# Mutating a minibinder against a DUF4219 domain-containing protein

Our target is a DUF4219 domain-containing protein from Araneus ventricosus.

Target sequence: MDKLEYQAIEKLDASNYNSWCDDVRVILLEKDCWDIVQGTETSPAEGATAKEVRDYRLRKSRAYSIIYLNTEKTHQPLISDTEDARQAWEKLEQHFRPESRA

Starting binder: SSSSESFDEKIERAVRNFERKVMRLIREGEVNEYKIFNAFDNLYDDILDVVDDADDDDDDDVDDDDLDEVLDLLLEIHRNILEILDAIDSS

Backbone model:
Amino acid sequence: MDKLEYQAIEKLDASNYNSWCDDVRVILLEKDCWDIVQGTETSPAEGATAKEVRDYRLRKSRAYSIIYLNTEKTHQPLISDTEDARQAWEKLEQHFRPESRA
Amino acid sequence: SSSSESFDEKIERAVRNFERKVMRLIREGEVNEYKIFNAFDNLYDDILDVVDDADDDDDDDVDDDDLDEVLDLLLEIHRNILEILDAIDSS
């Protein structure tokens, strides 16, 4: 089993937003959390077992912690109220991304 | 043997393992952001394993309230980590 390595990523600011996203996405992928963050996994699949529902809820919690702990303290208030990974990611995008389609 | 742990006991053991890792880092003067993050991330791995095993054991201790307590505990640990790291930065 590969060991996740939480390296000291440069904390998020406007000048590094794109590279920060790439670095955090790699961590989220390794922890099976990226689909939750990007919004393609919004709930457990229809007919999901209790185990699958619990797994989803834990991965959602993990995704939020990963995003939060890699965000500078001065910017953490942007996401502290959501406690939801997808909403946190979207709020950081709205704040730091100069153009959502550019 | 008699080591058939309940869900709650498995969660408690995972948390104690995390606490032991953090205490070791403090004792060795090695507390920093990424080492604490790695320890916390390992806690999530351990808890995911416990949750994955619960259906196999047909353990009846895992219900919505149990999972809610685990998620609340993880948020509490998350906040404690932030306070520790903030105290280190501020001192």
């Amino acid at each position: 089993m590969d060991k996740l390595e939480y390296q000291a990523i440069e904390k998020l600011d406007a000048s590094n937003y794109n590279s920060w996203c790439d670095d955090v996405r790699v961590i989220l992928l390794e922890k099976d959390c990226w689909d939750i963050v990007q919004g393609t996994e919004t709930s457990p699949a229809e007919g999901a077992t209790a185990k699958e529902v619990r797994d989803y809820r834990l991965r959602k919690s993990r995704a939020y912690s990963i995003i939060y702990l890699n965000t500078e303290k001065t910017h953490q208030p942007l996401i502290s109220d959501t406690e939801d990974a997808r909403q946190a990611w979207e709020k950081l995008e709205q704040h730091f991304r100069p153009e959502s389609r550019a | 043997s008699s080591s058939s742990e309940s869900f709650d006991e498995k969660i408690e053991r995972a948390v104690r393992n995390f606490e032991r890792k953090v205490m070791r880092l403090i004792r060795e003067g090695e507390v920093n952001e990424y080492k604490i993050f790695n320890a916390f991330d390992n806690l999530y791995d351990d808890i995911l394993d416990v949750v994955d095993d619960a259906d196999d054991d047909d353990d009846d201790d895992v219900d919505d309230d149990d999972l809610d307590e685990v998620l609340d505990l993880l948020l509490e640990i998350h906040r404690n980590i932030l306070e520790i790291l903030d105290a280190i930065d501020s001192s």

Every structure and binding outcome here is a computed prediction; nothing has been measured in the lab.

## L82K

In this model, L82K appears to leave the binder better at binding the target. Leu82, on binder helix 4, rests against the target's Tyr68 and Leu69. Lysine keeps that packing and adds a hydrogen bond to the backbone of target Thr71, which may outweigh the loss of a salt bridge between binder Asp86 and target Lys73. This mutant becomes our working design.

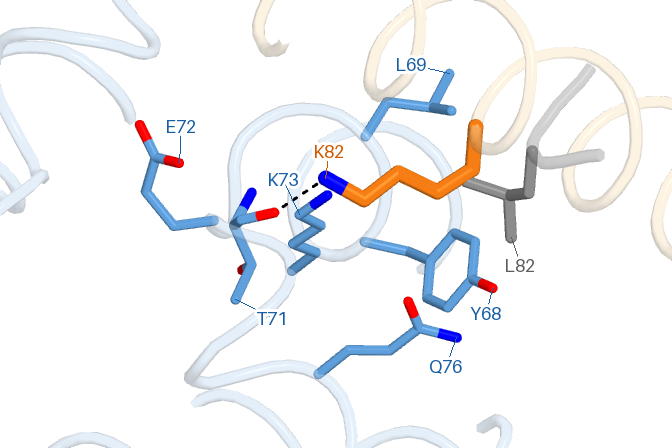
L82K near target Tyr68, Leu69 and Thr71, with the old side chain gray, the new one orange and target residues blue. In every panel, a dashed line is a polar contact in that particular model; the text goes by what most predictions agree on, which may be fewer bonds.

## N38Q/L67F/K82A

If you make N38Q/L67F/K82A, predicted binding goes up. On helix 4, Phe67 lies against the target's Arg54 and Arg57, dropping leucine's contact with Leu58. Binder Ala82 keeps only target Tyr68, so the new hydrogen bond is gone. Position 38, on helix 2, has no lasting contact either way. An aromatic ring suits arginine's flat face, a possible explanation, but we cannot separate these mutations. We carry all three forward.

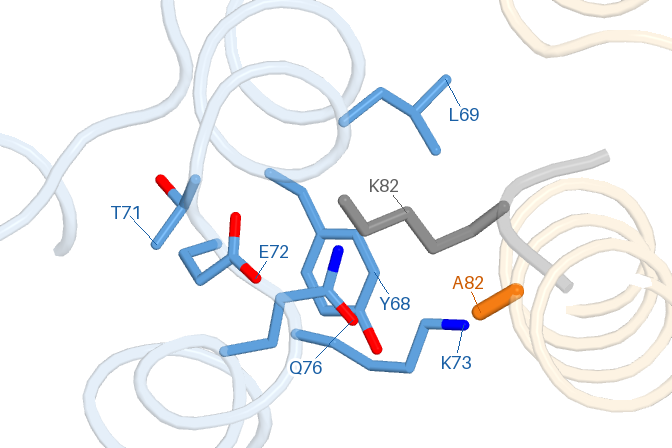
K82A near target Tyr68, Leu69 and Thr71.

## F37L/D41S

With F37L/D41S installed on helix 2, we expect a superior binder. Leu37 keeps phenylalanine's contact with target Leu69 and also reaches Tyr6. Ser41 replaces aspartate's salt bridges to the target's Lys31 and Arg62 with hydrogen bonds. A small neutral side chain may be cheaper to bury here, though either mutation could be responsible. Both join the working design.

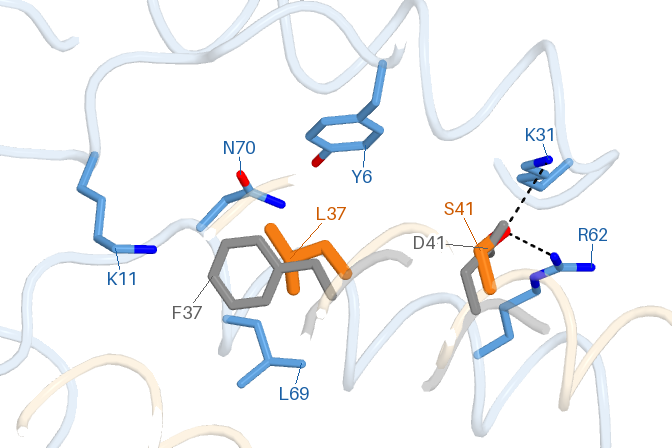
F37L/D41S among target Tyr6, Lys31, Arg62 and Leu69.

## I47V/E69D/D89E

Next we evaluate I47V/E69D/D89E, which is predicted to bind about as strongly as the working design. On helix 2, Val47 meets target Leu58 just as isoleucine does. The helix 4 swaps preserve charge, and neither position holds on to the target before or after. We leave these mutations behind.

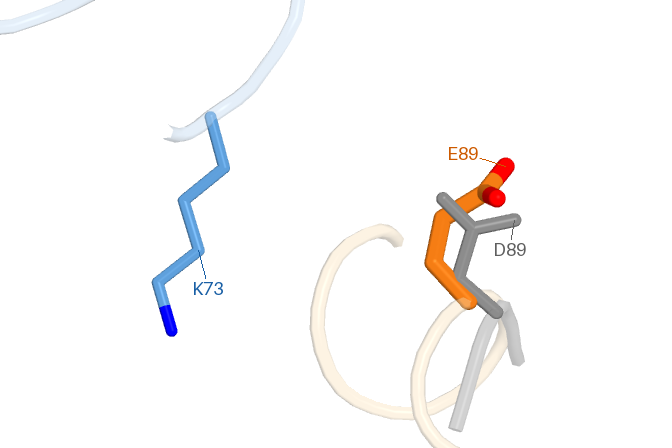
D89E beside target Lys73.

## L48E/D53E/L74A

In the model, L48E/D53E/L74A seems to leave the binder no better or worse. Leu48, on helix 2, sits against the target's Asp55 and Leu58; glutamate keeps Leu58 and forms a salt bridge with target Arg62. Binder position 53 stays out of contact, and Ala74 gives up only glancing contacts. Perhaps the new charge pair offsets the lost packing. The working design stands.

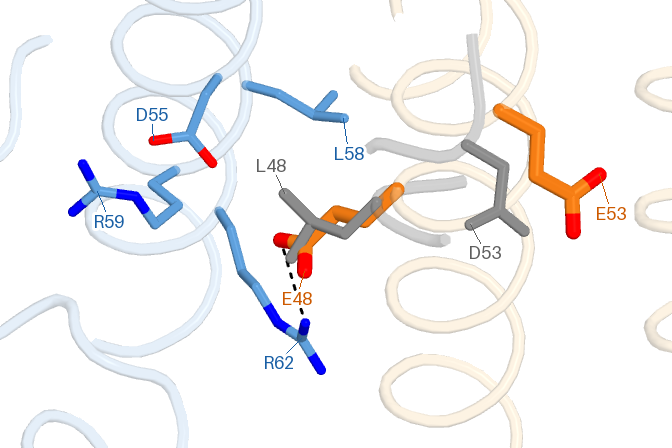
L48E/D53E with target Asp55, Leu58 and Arg62.

## Q38M/L48A/F67H

Make Q38M/L48A/F67H, and computed binding goes down. Met38 gains packing against target Tyr6, but Ala48 loses target Asp55 and hardly reaches Leu58. His67 contacts the target's Arg54 and Arg57 and hydrogen bonds to the Arg54 backbone, yet lacks the Leu58 contact that phenylalanine now makes. Thinner cover around Leu58 is a plausible cause, and we set the mutant aside.

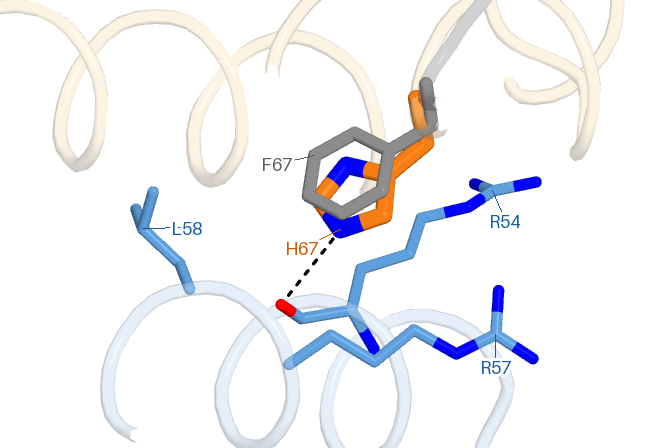
F67H beside target Arg54, Arg57 and Leu58.

## L48V/L85A

With L48V/L85A in place, the binder is predicted to prove inferior. The shorter Val48 retains target Leu58 but loses Asp55. On helix 4, Ala85 gives up leucine's faint contacts with the target's Lys11 and Leu69. Both mutations remove nonpolar surface, and valine is less comfortable in a helix, so either could contribute. We keep neither.

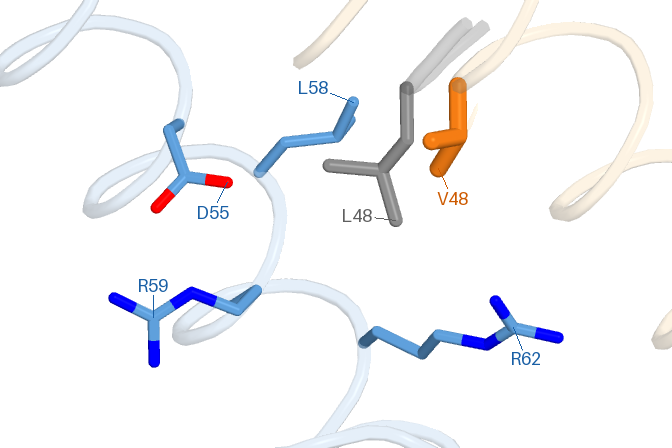
L48V near target Asp55 and Leu58.

## L48E/D52Q/L74S

We evaluate L48E/D52Q/L74S, and its modelled binding is weaker than the working design's. Glu48 again pairs with target Arg62. Further along helix 2, Gln52 loses a backbone hydrogen bond with target Lys51, while Ser74, on helix 4, only grazes target Ser61. Since Glu48 is tolerated in the earlier combination, suspicion falls on its new companions, though neither is isolated. We discard the set.

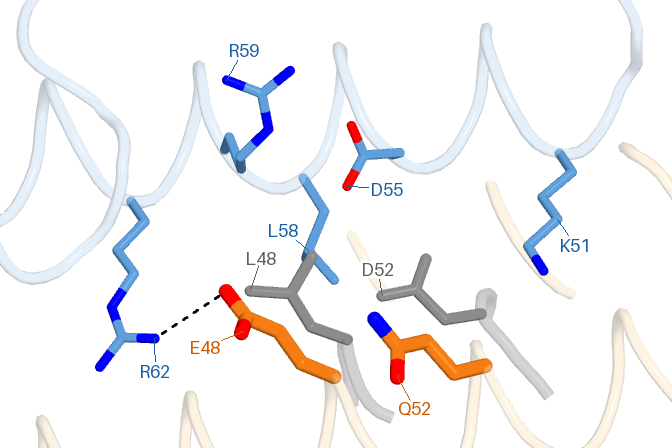
L48E/D52Q with target Lys51, Asp55, Leu58 and Arg62.

## E33A/Y34R/Y44L

In this model, E33A/Y34R/Y44L appears to leave the binder far worse at binding. All three sit on helix 2. Beforehand, Glu33 forms a salt bridge with target Lys11, Tyr34 brushes target Tyr6 and Ala8, and Tyr44 lies against target Ser61 and Arg62, hydrogen bonding to the serine. The mutant cannot be placed reliably on the target, so we have no new contacts to read. Losing Tyr44 may matter, but that is a guess. We stay with the working design.

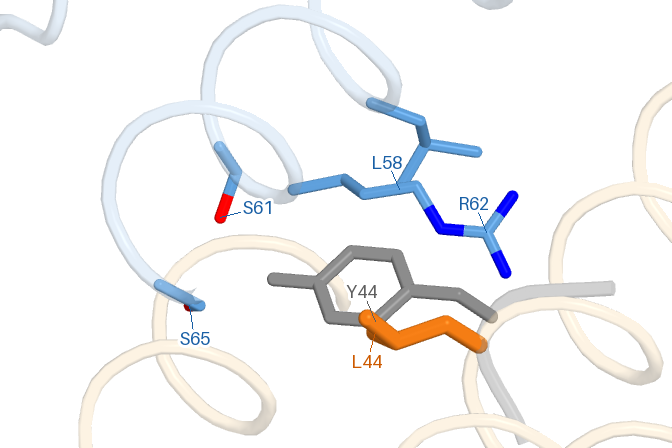
Y44L with target Leu58, Ser61, Arg62 and Ser65.

## L71M/I81V/L85I

If you make L71M/I81V/L85I along helix 4, predicted binding rises. Met71 keeps leucine's partners, the target's Arg57 and Leu58. Val81 still rests on target Leu69, and Ile85 only skims it. The contacts do not explain the gain, though a subtly better fit is possible. All three enter the working design.

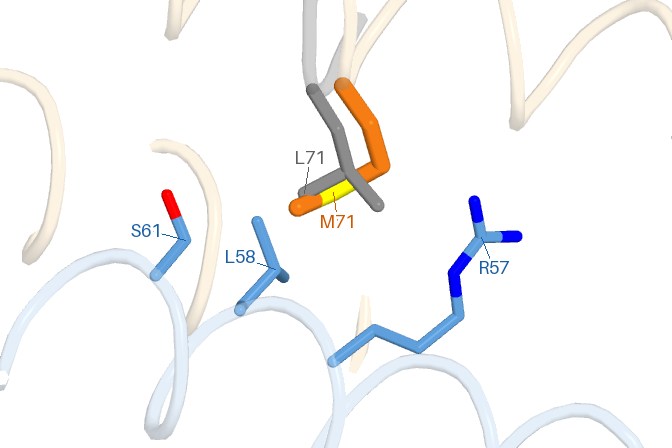
L71M beside target Arg57, Leu58 and Ser61.

## V62Q

With V62Q installed, we expect an equivalent binder. Val62, in a binder loop, touches target Arg54 and shares a backbone hydrogen bond with it. Glutamine keeps neither interaction, which suggests that this loop contact is dispensable. With nothing gained, we retain valine.

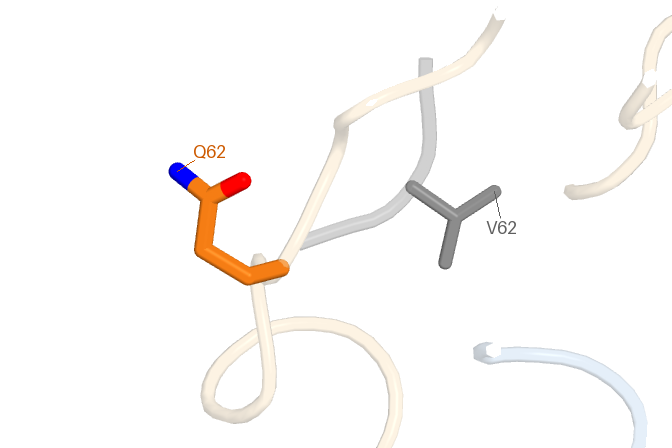
V62Q, with the old binder laid onto the new pose and no target residue close enough to draw.

## I47V

Now we evaluate I47V alone, and it is predicted to bind about as well as the working design. Both side chains reach target Leu58 from helix 2, so isoleucine's extra carbon seems to add little. That agrees with the earlier mutant containing Val47. Isoleucine stays.

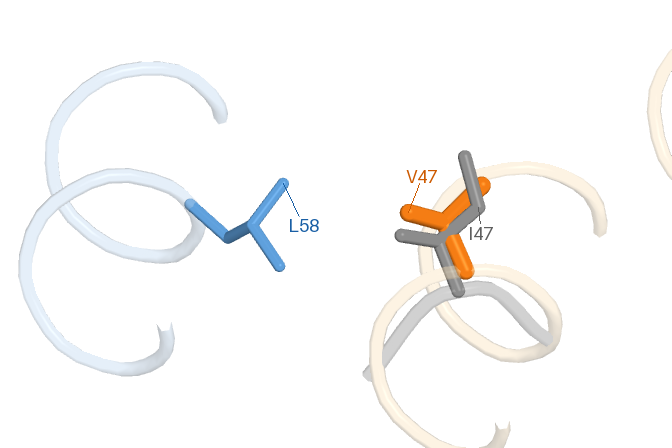
I47V beside target Leu58.

## N42D/L48A/L75H

In the model, N42D/L48A/L75H appears to make binding neither better nor worse. Asp42 loses a faint contact with target Lys3, and His75 loses leucine's packing against target Glu83. Ala48 gives up the target's Asp55 and Arg59 and scarcely meets Leu58. New salt bridges, from binder Glu33 to target Lys11 and binder Asp52 to target Lys51, may compensate. So Leu48 can sometimes be spared, but we leave the working design unchanged.

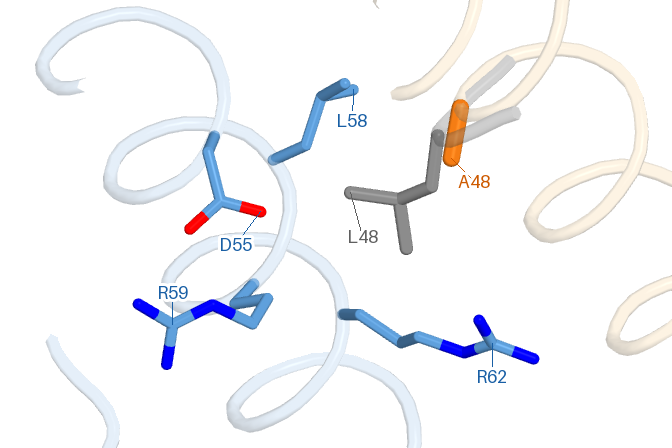
L48A near target Asp55, Leu58 and Arg59.

## A54I

Make A54I, and computed binding stays put. Ala54, in the loop after helix 2, has a backbone hydrogen bond with target Lys51. Isoleucine loses it and only brushes the target's Lys51 and Arg54, so the added bulk apparently finds little to rest on. We keep alanine.

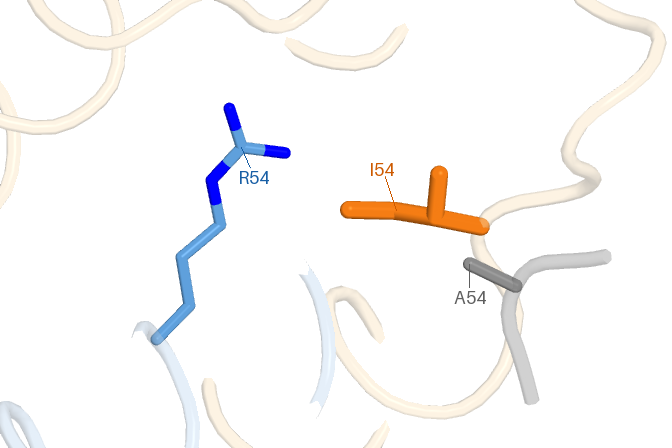
A54I beside target Arg54.

## L48S/D64A/A82M

With L48S/D64A/A82M installed, the prediction is an inferior binder. Small, polar Ser48 gives up most of leucine's packing against the target's Asp55, Leu58 and Arg59. On helix 4, Ala64 loses a light touch on target Arg54, while Met82 makes fuller contact with target Tyr68. The loss at 48 may go uncompensated here, though the other mutations could share the blame. None is carried forward.

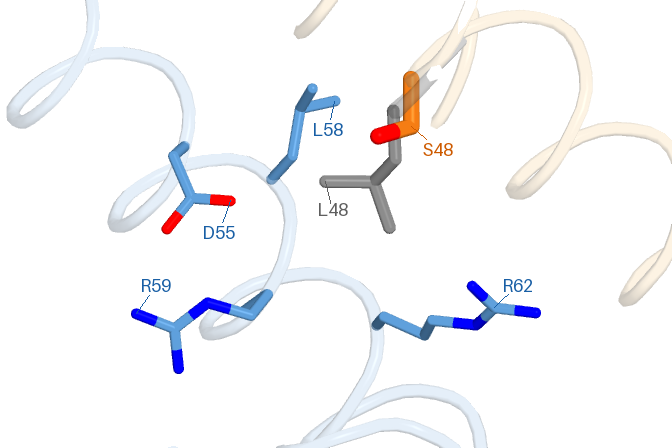
L48S with target Asp55, Leu58 and Arg59.

## F67V

We evaluate F67V, and this mutant is predicted to bind more weakly than the working design. From helix 4, Phe67 spans the target's Arg54, Arg57 and Leu58; valine reaches only Arg54. Binder Ile47 also loses its hold on Leu58. Here we can assign the drop to one mutation, probably because valine is too small to cover this patch. Phenylalanine stays.

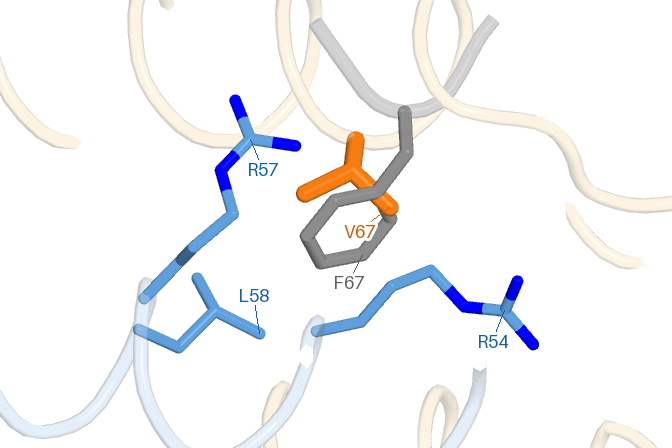
F67V beside target Arg54, Arg57 and Leu58.

## Q38N

In this model, Q38N seems to leave binding much as it is. Restoring the original asparagine on helix 2 preserves packing against target Tyr6 and adds a hydrogen bond to its backbone. Either amide seems to serve, and an extra hydrogen bond need not bring a gain. We keep glutamine.

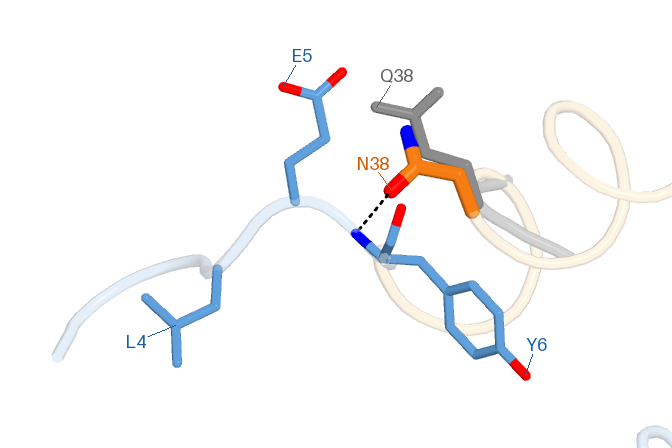
Q38N near target Leu4, Glu5 and Tyr6.

## Y44A/L75Y/R79D

If you make Y44A/L75Y/R79D, predicted binding falls sharply. Ala44 still touches target Arg62 but loses tyrosine's packing against Leu58 and Ser61, along with the Ser61 hydrogen bond. On helix 4, Tyr75 gains a hydrogen bond to target Glu83, while Asp79 loses arginine's salt bridge to that residue. This second large drop on replacing Tyr44 points to its importance, although the charge reversal could also hurt. We reject the mutant.

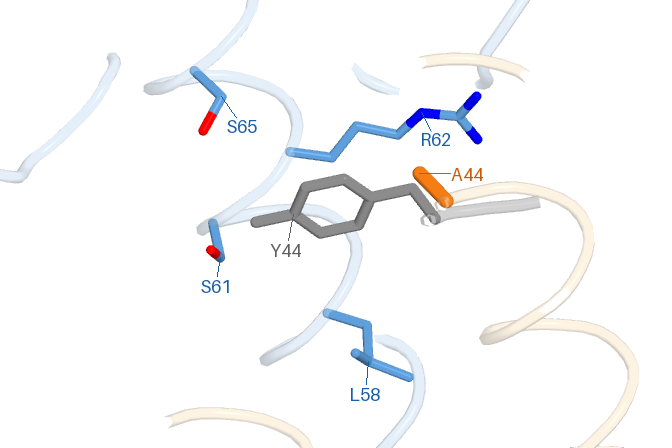
Y44A with target Leu58, Ser61, Arg62 and Ser65.

## What this target wants from a binder

Our best design is the working design reached with L71M/I81V/L85I. Relative to the start, it carries F37L/N38Q/D41S/L67F/L71M/I81V/L82A/L85I, and it is predicted to bind far better, with a confidently modelled interface.

Final binder: SSSSESFDEKIERAVRNFERKVMRLIREGEVNEYKILQAFSNLYDDILDVVDDADDDDDDDVDDDDFDEVMDLLLEIHRNVAEIIDAIDSS

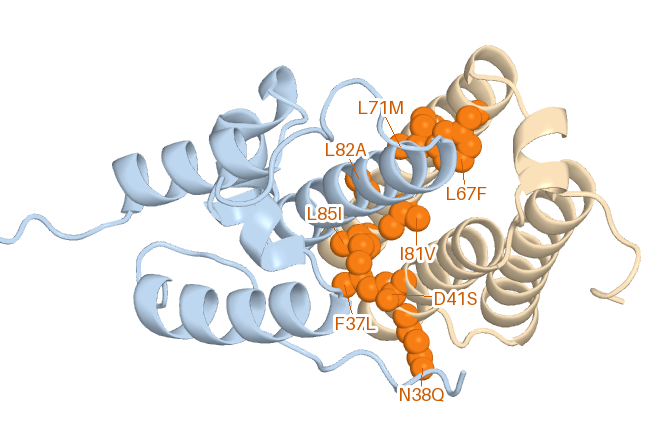
The whole final complex, with the target pale blue, the binder pale orange and side chains that differ from the start as orange spheres.

The predictions favor a binder whose helices 2 and 4 cover two target leucines. Around target Leu58 and the neighboring Arg54 and Arg57, they favor substantial nonpolar side chains: phenylalanine at binder position 67, methionine at 71 and leucine at 48, with isoleucine or valine at 47. Beside these, binder Tyr44 offers both a ring for packing and a hydrogen bond to target Ser61. The case for Phe67 is the cleanest, since positions 44, 48 and 71 change only alongside others.

Around the target's Leu69, Tyr68 and Tyr6, the favored combinations use modest nonpolar residues, the binder's Leu37, Val81, Ala82 and Ile85, although lysine also outperforms leucine at 82. Facing target Arg62, they use a small, polar serine at 41. The final model also keeps binder Phe40 against target Leu69 and binder His78 hydrogen bonded to target Ser65. Salt bridges join the binder's Asp45, Asp68, Arg79 and Asp86 to the target's Lys31 and Arg62, Arg57, Glu83 and Lys73, respectively, but none of these retained residues is tested alone.

The predictions argue against shrinking Phe67 or stripping the ring from position 44, and no mutant that replaces Leu48 comes out ahead. They show little reward for the swaps tried at loop positions 54 and 62, or for new polar contacts that come at the expense of packing around target Leu58.